The target is an eRF1 domain-containing protein from Ecdysozoa.

Target sequence: MNTFFNLMATEPARAFYGLKHIEMANEHLAIETLLLSDSLFRSNDIKQRKKYVNLVESIKEQGANVLIFSSMHPSGEQLSLLSGIAAILKFPLHELEDEDMSDSDDADENNESNKK

Starting minibinder sequence: SRVARRAIRQVEDLIRAVKREMKTASAATRDALSKVLYLLTMAIRAIRAKAGNPRKVIFIYRLFLNIAISSLERSGEGPGILRLLRRYRAGLDN

Here is the predicted structure of the unmutated complex.
């Protein structure tokens, strides 16, 4: 986690969190290191767990490093509060800086699934 | 939540201070402060995303303050903004 936060401080276009950003970075083959909290794999939502497993396998096949953090340690707890998924990129992707991270956690008071 | 609104107000104060400093800053200082400005903007978005959970709000706010402080410490620029960031971080421990 220290390397990730150091990059956020010095090269922020190489350090992103949130599932949407990681998916976008993977489409650009940009992921150098993927950071995951083990809490993502303890969810009772089977569809969500399968989504993360498939994503991790895709990223590993591209040759990226995958680091899994225990949610029982401070670093894993920090990562879990940032949505549990983060990435260090091989090169800066400034396009991601402009993208909204609003769907990383549904903390909106109006948690309505009914959108038209 | 009241915790989220207070945190956002403090971040907005910090953004205003950074922008004021940038107006009269050297190129090196302005470059360093532009990274802090971006981090503070990200902090507002991250706080809003967790607004329903005061513990998560405080955690995320402290995290972004730490990152912004580290950014200025590494650059050696912006000692006034650095002191202000540290003051706001200390206020979270009370």
């Amino acid at each position: 986690m220290n390397t990730f936060f150091n990059l956020m401080a010095t090269e922020p276009a190489r350090a992103f969190y949130g599932l949407k950003h990681i998916e976008m970075a993977n489409e650009h083959l940009a992921i150098e290191t993927l950071l995951l909290s083990d809490s993502l794999f303890r969810s009772n939502d089977i569809k969500q767990r399968k989504k993360y497993v498939n994503l991790v396998e895709s990223i590993k096949e591209q040759g990226a490093n995958v680091l899994i953090f225990s949610s029982m340690h401070p670093s894993g707890e920090q990562l879990s509060l940032l949505s549990g998924i983060a990435a260090i990129l091989k090169f800066p992707l400034h396009e991601l800086e402009d993208e909204d991270m609003s769907d990383s956690d549904d903390a909106d008071e109006n948690n309505e699934s009914n959108k038209k | 939540s009241r915790v989220a609104r207070r945190a956002i107000r403090q971040v907005e104060d910090l953004i205003r201070a950074v922008k004021r400093e940038m107006k009269t800053a050297s190129a090196a200082t302005r470059d360093a402060l532009s990274k802090v400005l971006y981090l503070l903007t990200m902090a507002i978005r991250a706080i809003r995303a967790k607004a329903g959970n005061p513990r998560k709000v405080i955690f995320i706010y402290r995290l972004f303050l730490n990152i912004a402080i580290s950014s200025l410490e590494r650059s050696g620029e912006g000692p006034g903004i650095l002191r202000l960031l540290r003051r706001y971080r200390a206020g979270l421990d009370n």

All structures and effects described here are computed predictions, and none has been confirmed by experiment.

Round 1 introduces p.Glu12Lys in helix 1 of the binder, where the glutamate has no steady contact with the target. The mutation is predicted to destabilize the complex, and the starting design stays in place. The variant cannot be positioned reliably on the target, so no contacts are available to explain the effect of this charge reversal.

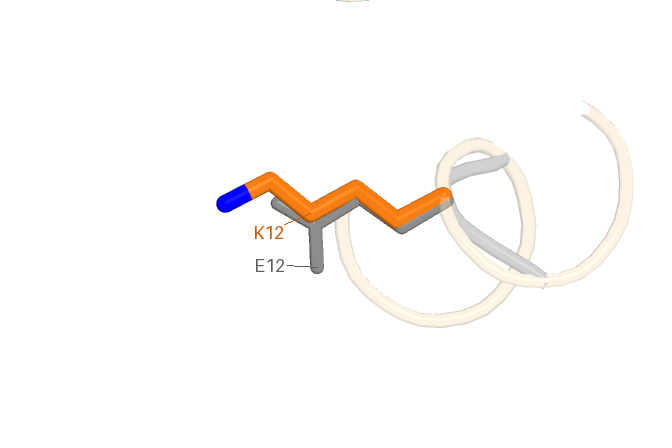
Close-up of p.Glu12Lys, with the old side chain in gray and the new one in orange; target residues, blue in the close-ups, are too distant to appear here. Each close-up shows one of several predicted models, with close polar atoms joined by dashes; the discussion ignores those that don't recur across predictions.

Round 2 pairs p.Tyr38Lys with p.Met42Tyr in helix 2. Binder Tyr38 rests against target Pro12 and Glu97, while binder Met42 grazes target Met8, Tyr17 and Met101. Together the mutations are predicted to destabilize the complex, and neither is kept. No well-defined binding arrangement emerges. Losing the ring over the proline or adding a rigid ring at position 42 could spoil the fit, but the two effects cannot be separated.

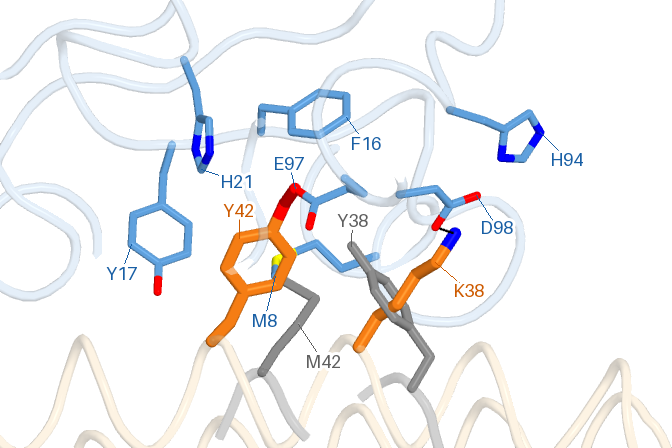
The p.Tyr38Lys and p.Met42Tyr sites, with target residues including Met8, Phe16, Tyr17 and Glu97.

Round 3 combines p.Tyr38Met and p.Thr41Arg, replacing the same tyrosine and a helix 2 threonine that has no lasting target contact. The pair is predicted to stabilize the complex greatly and gives the best design so far. Binder Met38 lies against target Pro12, Ala13 and Glu97, and binder Arg41 just reaches Glu97. The binder also shifts: its Lys35 settles against target Thr10, and its Met42 gains contact with target Phe16 and a backbone hydrogen bond to target Tyr17. A flexible methionine may let helix 2 seat more closely, although neither mutation can be credited alone.

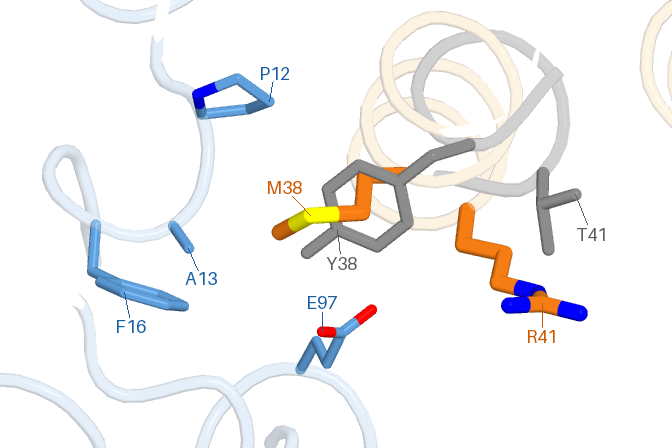
The p.Tyr38Met and p.Thr41Arg sites beside target Pro12, Ala13, Phe16 and Glu97.

Round 4 tests p.Ile67Leu in helix 3, where the isoleucine contacts Phe5, Met8 and Ala9 of a target helix. The prediction is a less stable complex, so isoleucine is retained. Leucine still meets target Phe5 and Met8 but loses Ala9. Because the two side chains are equal in size and similarly hydrophobic, the site probably discriminates by shape, favoring a branch close to the backbone.

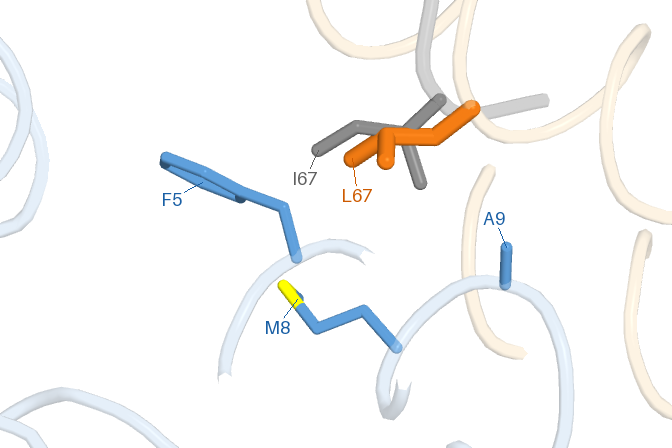
View of p.Ile67Leu with target Phe5, Met8 and Ala9.

Round 5 makes p.Leu39Phe and p.Lys50Leu in helix 2. Binder Leu39 touches target Met8, and binder Lys50 lies against target Leu81. Strong destabilization of the complex is predicted, and both mutations are dropped. The variant has no dependable placement on the target. Phenylalanine may be too large for the space beside target Met8, though loss of the lysine could also contribute.

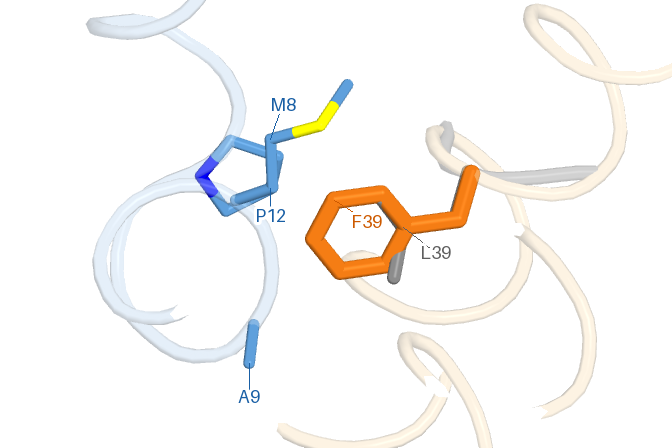
The p.Leu39Phe site with target Met8, Ala9 and Pro12.

In round 6, p.Ser1Asp alters the binder's N-terminal residue, which makes no persistent target contact. This change is predicted to destabilize the complex and is not carried forward. The aspartate finds no steady partner either, leaving the result unexplained by contacts.

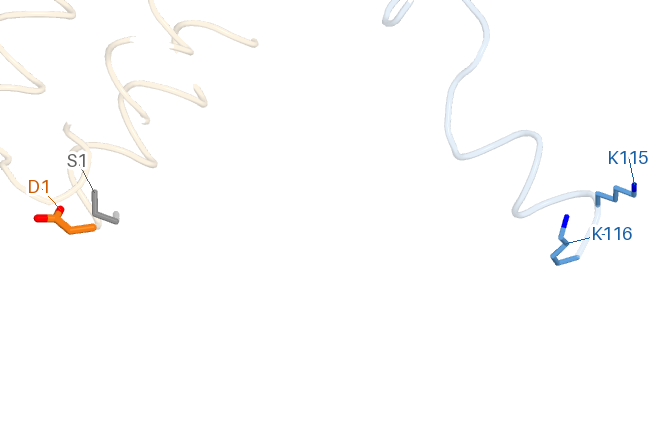
The p.Ser1Asp site with target Lys115 and Lys116.

Round 7 brings together p.Leu39Val in helix 2 and p.Phe59Leu in helix 3, whose original side chains contact target Met8 and Leu81, respectively. The combination is predicted to stabilize the complex, and both mutations join the best design so far. Binder Val39 only brushes target Met8 and Pro12, and binder Leu59 makes light contact with target Leu81. Trimming these side chains while keeping them hydrophobic may ease the fit of their neighbors, but the share of each is unknown.

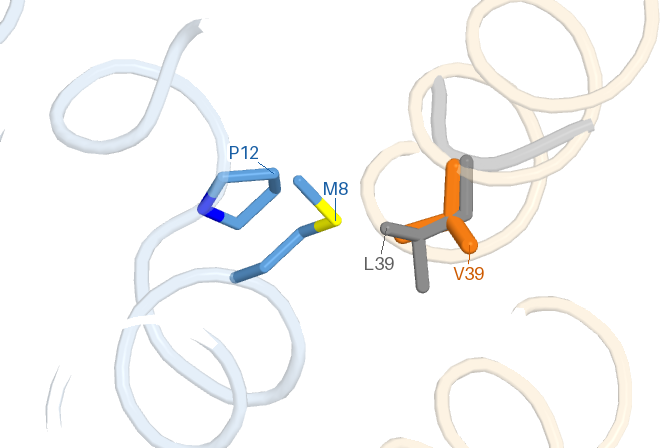
View of p.Leu39Val beside target Met8 and Pro12.

Round 8 applies p.Met42Gly and p.Phe64Leu. Binder Met42 sits against target Met8, Phe16 and Tyr17, and binder Phe64, in helix 3, against target Met8 and Leu82. Predicted stability is essentially unchanged, and the pair is not adopted. Glycine keeps the backbone hydrogen bond to target Tyr17, whereas leucine makes only glancing contacts. The binder moves, losing the backbone bond between its Ala46 and target Tyr17 but bringing its Arg41 against target Asp98 and Asp100 and its Arg45 against Asp98. These contacts with the acidic loop may offset the lost hydrophobic packing.

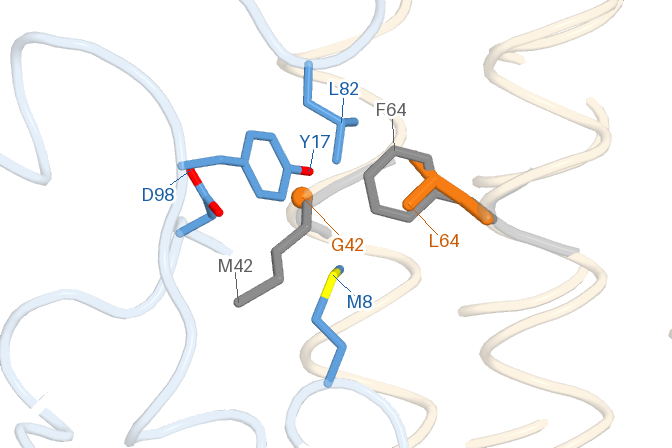
The p.Met42Gly and p.Phe64Leu sites with target Met8, Tyr17, Leu82 and Asp98.

Round 9 examines p.Ala49Arg with p.Arg74Gln. Binder Ala49, in helix 2, has no regular target partner, while binder Arg74, in helix 3, hydrogen-bonds to target Asn6 and leans on Thr10. The pair is predicted to be about neutral and is set aside. The new arginine hydrogen-bonds to target Ser83, and the glutamine keeps the bond to target Asn6 but loses Thr10. The gain and loss may cancel, or both may be minor.

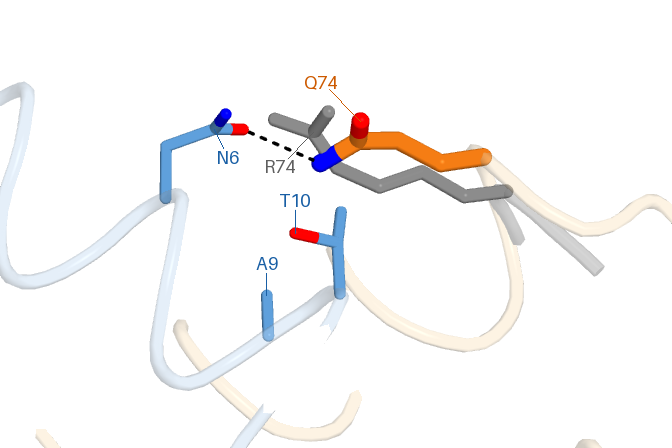
The p.Arg74Gln site with target Asn6, Ala9 and Thr10.

Round 10 couples p.Arg74Gln with p.Ser34Ala, at a helix 2 serine without consistent target contact. The complex is predicted to be neither stabilized nor destabilized appreciably, so the best design so far stands. The alanine gains no contact, and the glutamine again bonds to target Asn6, suggesting that position 74 does not need a positive charge.

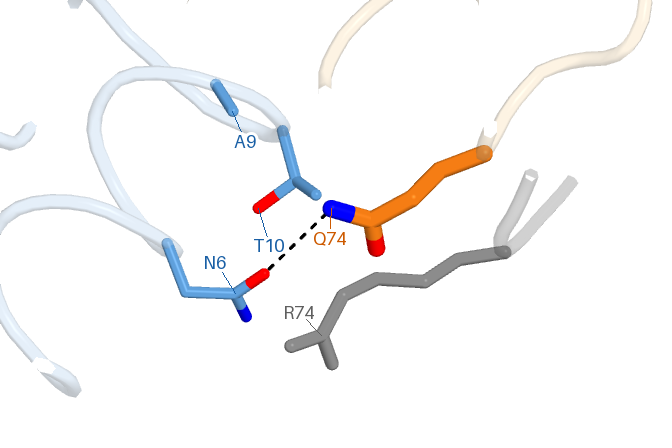
View of p.Arg74Gln in round 10, beside target Asn6, Ala9 and Thr10.

Round 11 introduces p.Ala46Met and p.Arg74Tyr. Binder Ala46, in helix 2, nestles against target Tyr17 and makes a backbone hydrogen bond to it, while binder Arg74 engages target Asn6 and Thr10. The pair is predicted to destabilize the complex severely and is discarded. Methionine touches target Tyr17 and Leu82, but the backbone bond disappears, as do the contacts of binder Met42 with target Phe16 and binder Lys56 with target Leu81. The tyrosine still bonds to target Asn6 and contacts Ala9 and Thr10, so bulk at position 46 is the likelier cause, although it is not isolated here.

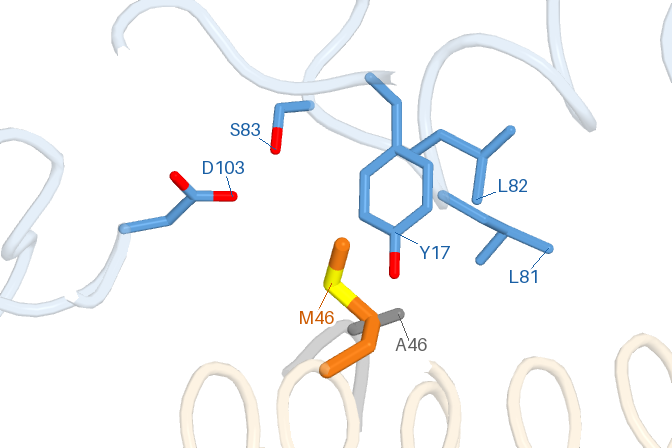
The p.Ala46Met site with target Tyr17, Leu81, Leu82, Ser83 and Asp103.

In round 12, p.Ile67Asn replaces the binder isoleucine that covers target Phe5, Met8 and Ala9. Destabilization of the complex is predicted, and isoleucine stays. Asparagine hydrogen-bonds to the backbone of target Phe5 and Ala9 and rests against Met8 and Ala9. The new bonds probably fail to repay the cost of burying a polar amide and giving up hydrophobic contact with the phenylalanine.

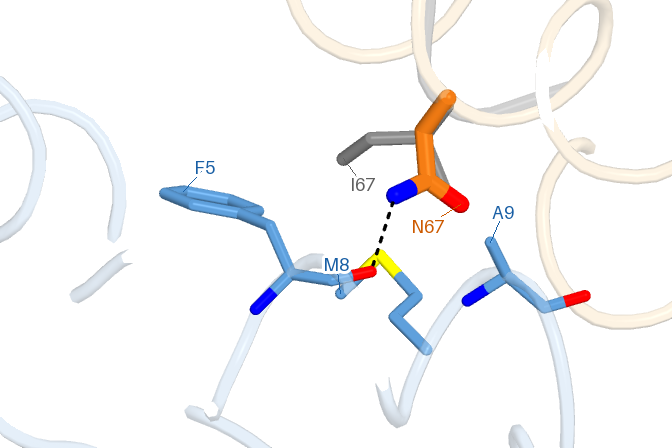
View of p.Ile67Asn with target Phe5, Met8 and Ala9.

Round 13 combines p.Met42Leu and p.Ser71Phe. Binder Met42 spans target Met8, Phe16 and Tyr17, and binder Ser71, in helix 3, touches target Ala9 and hydrogen-bonds to its backbone. The mutations are predicted to destabilize the complex markedly, and neither is retained. Leucine only skims target Met8 and Met101 and lacks the backbone bond to Tyr17, while phenylalanine meets target Ala9 and Thr10 without the serine's bond. The binder shifts, and despite a new salt bridge between its Lys50 and target Asp105, its Lys35 loses its hold on target Thr10 and Pro12. Either a branched residue at 42 or a large ring at 71 could be displacing the helices.

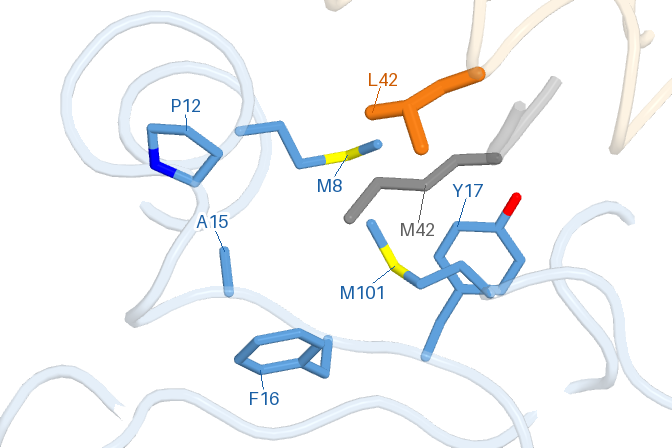
The p.Met42Leu site among target residues including Met8, Phe16, Tyr17 and Met101.

Round 14 tests p.Ala46Tyr alone, at the alanine whose backbone bonds to target Tyr17. A large loss of complex stability is predicted, and alanine is kept. The variant adopts no clear position on the target. Taken with round 11, this suggests that helix 2 passes too close to the target strand here to accommodate a large side chain.

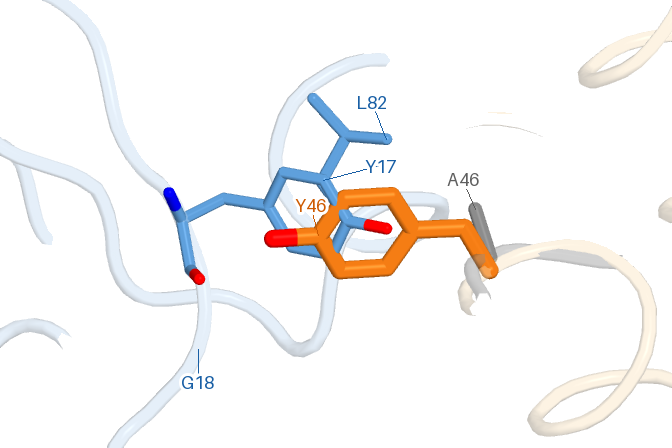
The p.Ala46Tyr site with target Tyr17, Gly18 and Leu82.

Round 15 pairs p.Met38Arg with p.Arg74Gln. Binder Met38 contacts target Pro12, Ala13, Phe16 and Glu97, and binder Arg74 meets target Asn6 and Thr10. Little change in stability is predicted, and the pair is not taken forward. Binder Arg38 keeps target Pro12 and forms a salt bridge with Glu97 but gives up Ala13 and Phe16, while the glutamine retains the bond to target Asn6. As the binder shifts, its Lys19 and Arg41 form salt bridges with target Asp100, and its Arg45 with target Asp98. Charge pairing appears to compensate for the reduced nonpolar contact.

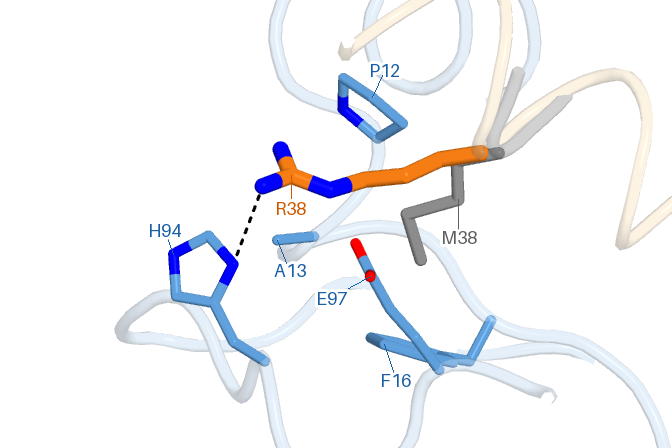
View of p.Met38Arg with target Pro12, Ala13, Phe16, His94 and Glu97.

Round 16 applies p.Glu12Lys to the best design so far, in which the glutamate still has no steady target contact. The mutation is predicted to stabilize the complex and is carried forward. The lysine itself only grazes target Met101 and Ser102, but the binder repositions. Its Lys19 and Arg41 form salt bridges with target Asp100, Arg41 also meets target Asp98, and its Met38 leaves target Phe16. A more positive helix 1 plausibly suits this acidic stretch. The opposite result in round 1 suggests that the benefit depends on the mutations adopted since.

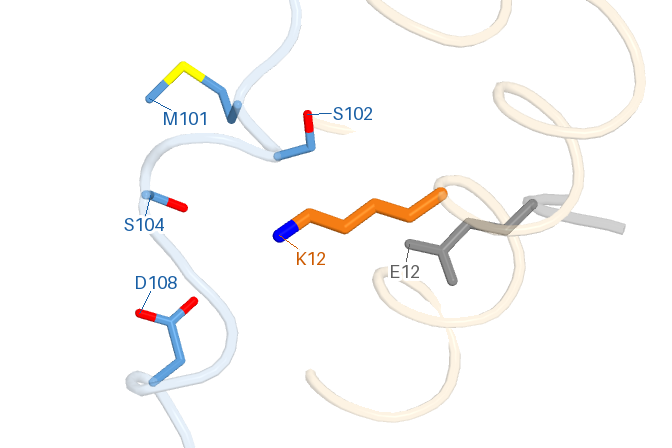
The p.Glu12Lys site with target Met101, Ser102, Ser104 and Asp108.

Round 17 makes p.Ala27Pro and p.Arg74Asn. Binder Ala27, in helix 2, has no stable target partner, whereas binder Arg74 bonds to target Asn6 and touches Thr10. The predicted effect is roughly neutral, and neither mutation is kept. Proline makes no steady contact, and asparagine keeps target Thr10 but loses the bond to Asn6. That bond may be dispensable, or a new salt bridge between binder Lys12 and target Asp106 may make up for it.

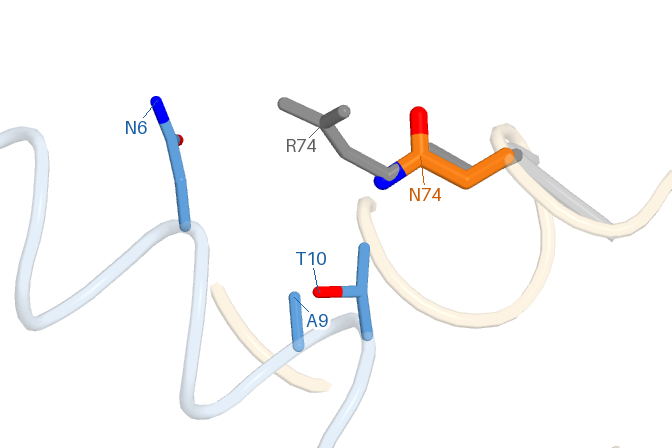
View of p.Arg74Asn with target Asn6, Ala9 and Thr10.

The best design overall is that of round 16, which carries p.Glu12Lys, p.Tyr38Met, p.Leu39Val, p.Thr41Arg and p.Phe59Leu. Its interface is modelled with confidence, and its complex is predicted to be far more stable than that of the starting design.

Final sequence: SRVARRAIRQVKDLIRAVKREMKTASAATRDALSKVLMVLRMAIRAIRAKAGNPRKVILIYRLFLNIAISSLERSGEGPGILRLLRRYRAGLDN

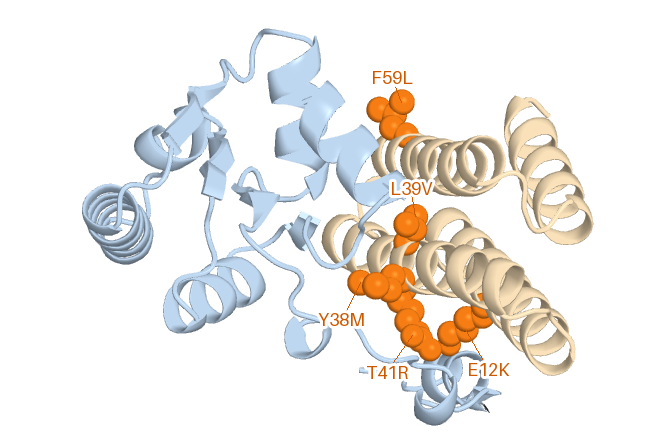
The whole final complex, with the target in pale blue, the binder in pale orange and the side chains that differ from the start as orange spheres.

Against this target, the predictions favor a close-fitting hydrophobic face on helices 2 and 3, bordered by positive charge. Binder Val39, Met42, Leu63, Phe64 and Ile67 cover the patch formed by target Phe5, Met8, Ala9, Phe16, Tyr17 and Leu82, while binder Lys50, Lys56 and Ile60 surround target Leu81. Isoleucine is preferred to leucine or asparagine at 67, and position 46 calls for a small residue that preserves the backbone bond to target Tyr17. Flexible methionine at 38 and modest hydrophobic residues at 39 and 59 are also favored, though only on the evidence of paired mutations. Binder Lys35 and Ser71 supply hydrogen bonds to the target backbone, and position 74 tolerates neutral polar residues. Basic side chains at binder positions 9, 12, 19, 41 and 45 complement the acidic target segment from Glu97 to Glu109, although extra salt bridges do not always raise predicted stability.

The predictions argue most clearly against bulk at position 46 and against a change of shape or polarity at 67. Aromatic residues at 39, 42 and 71 also warrant caution, since each appears only in a pair predicted to destabilize the complex.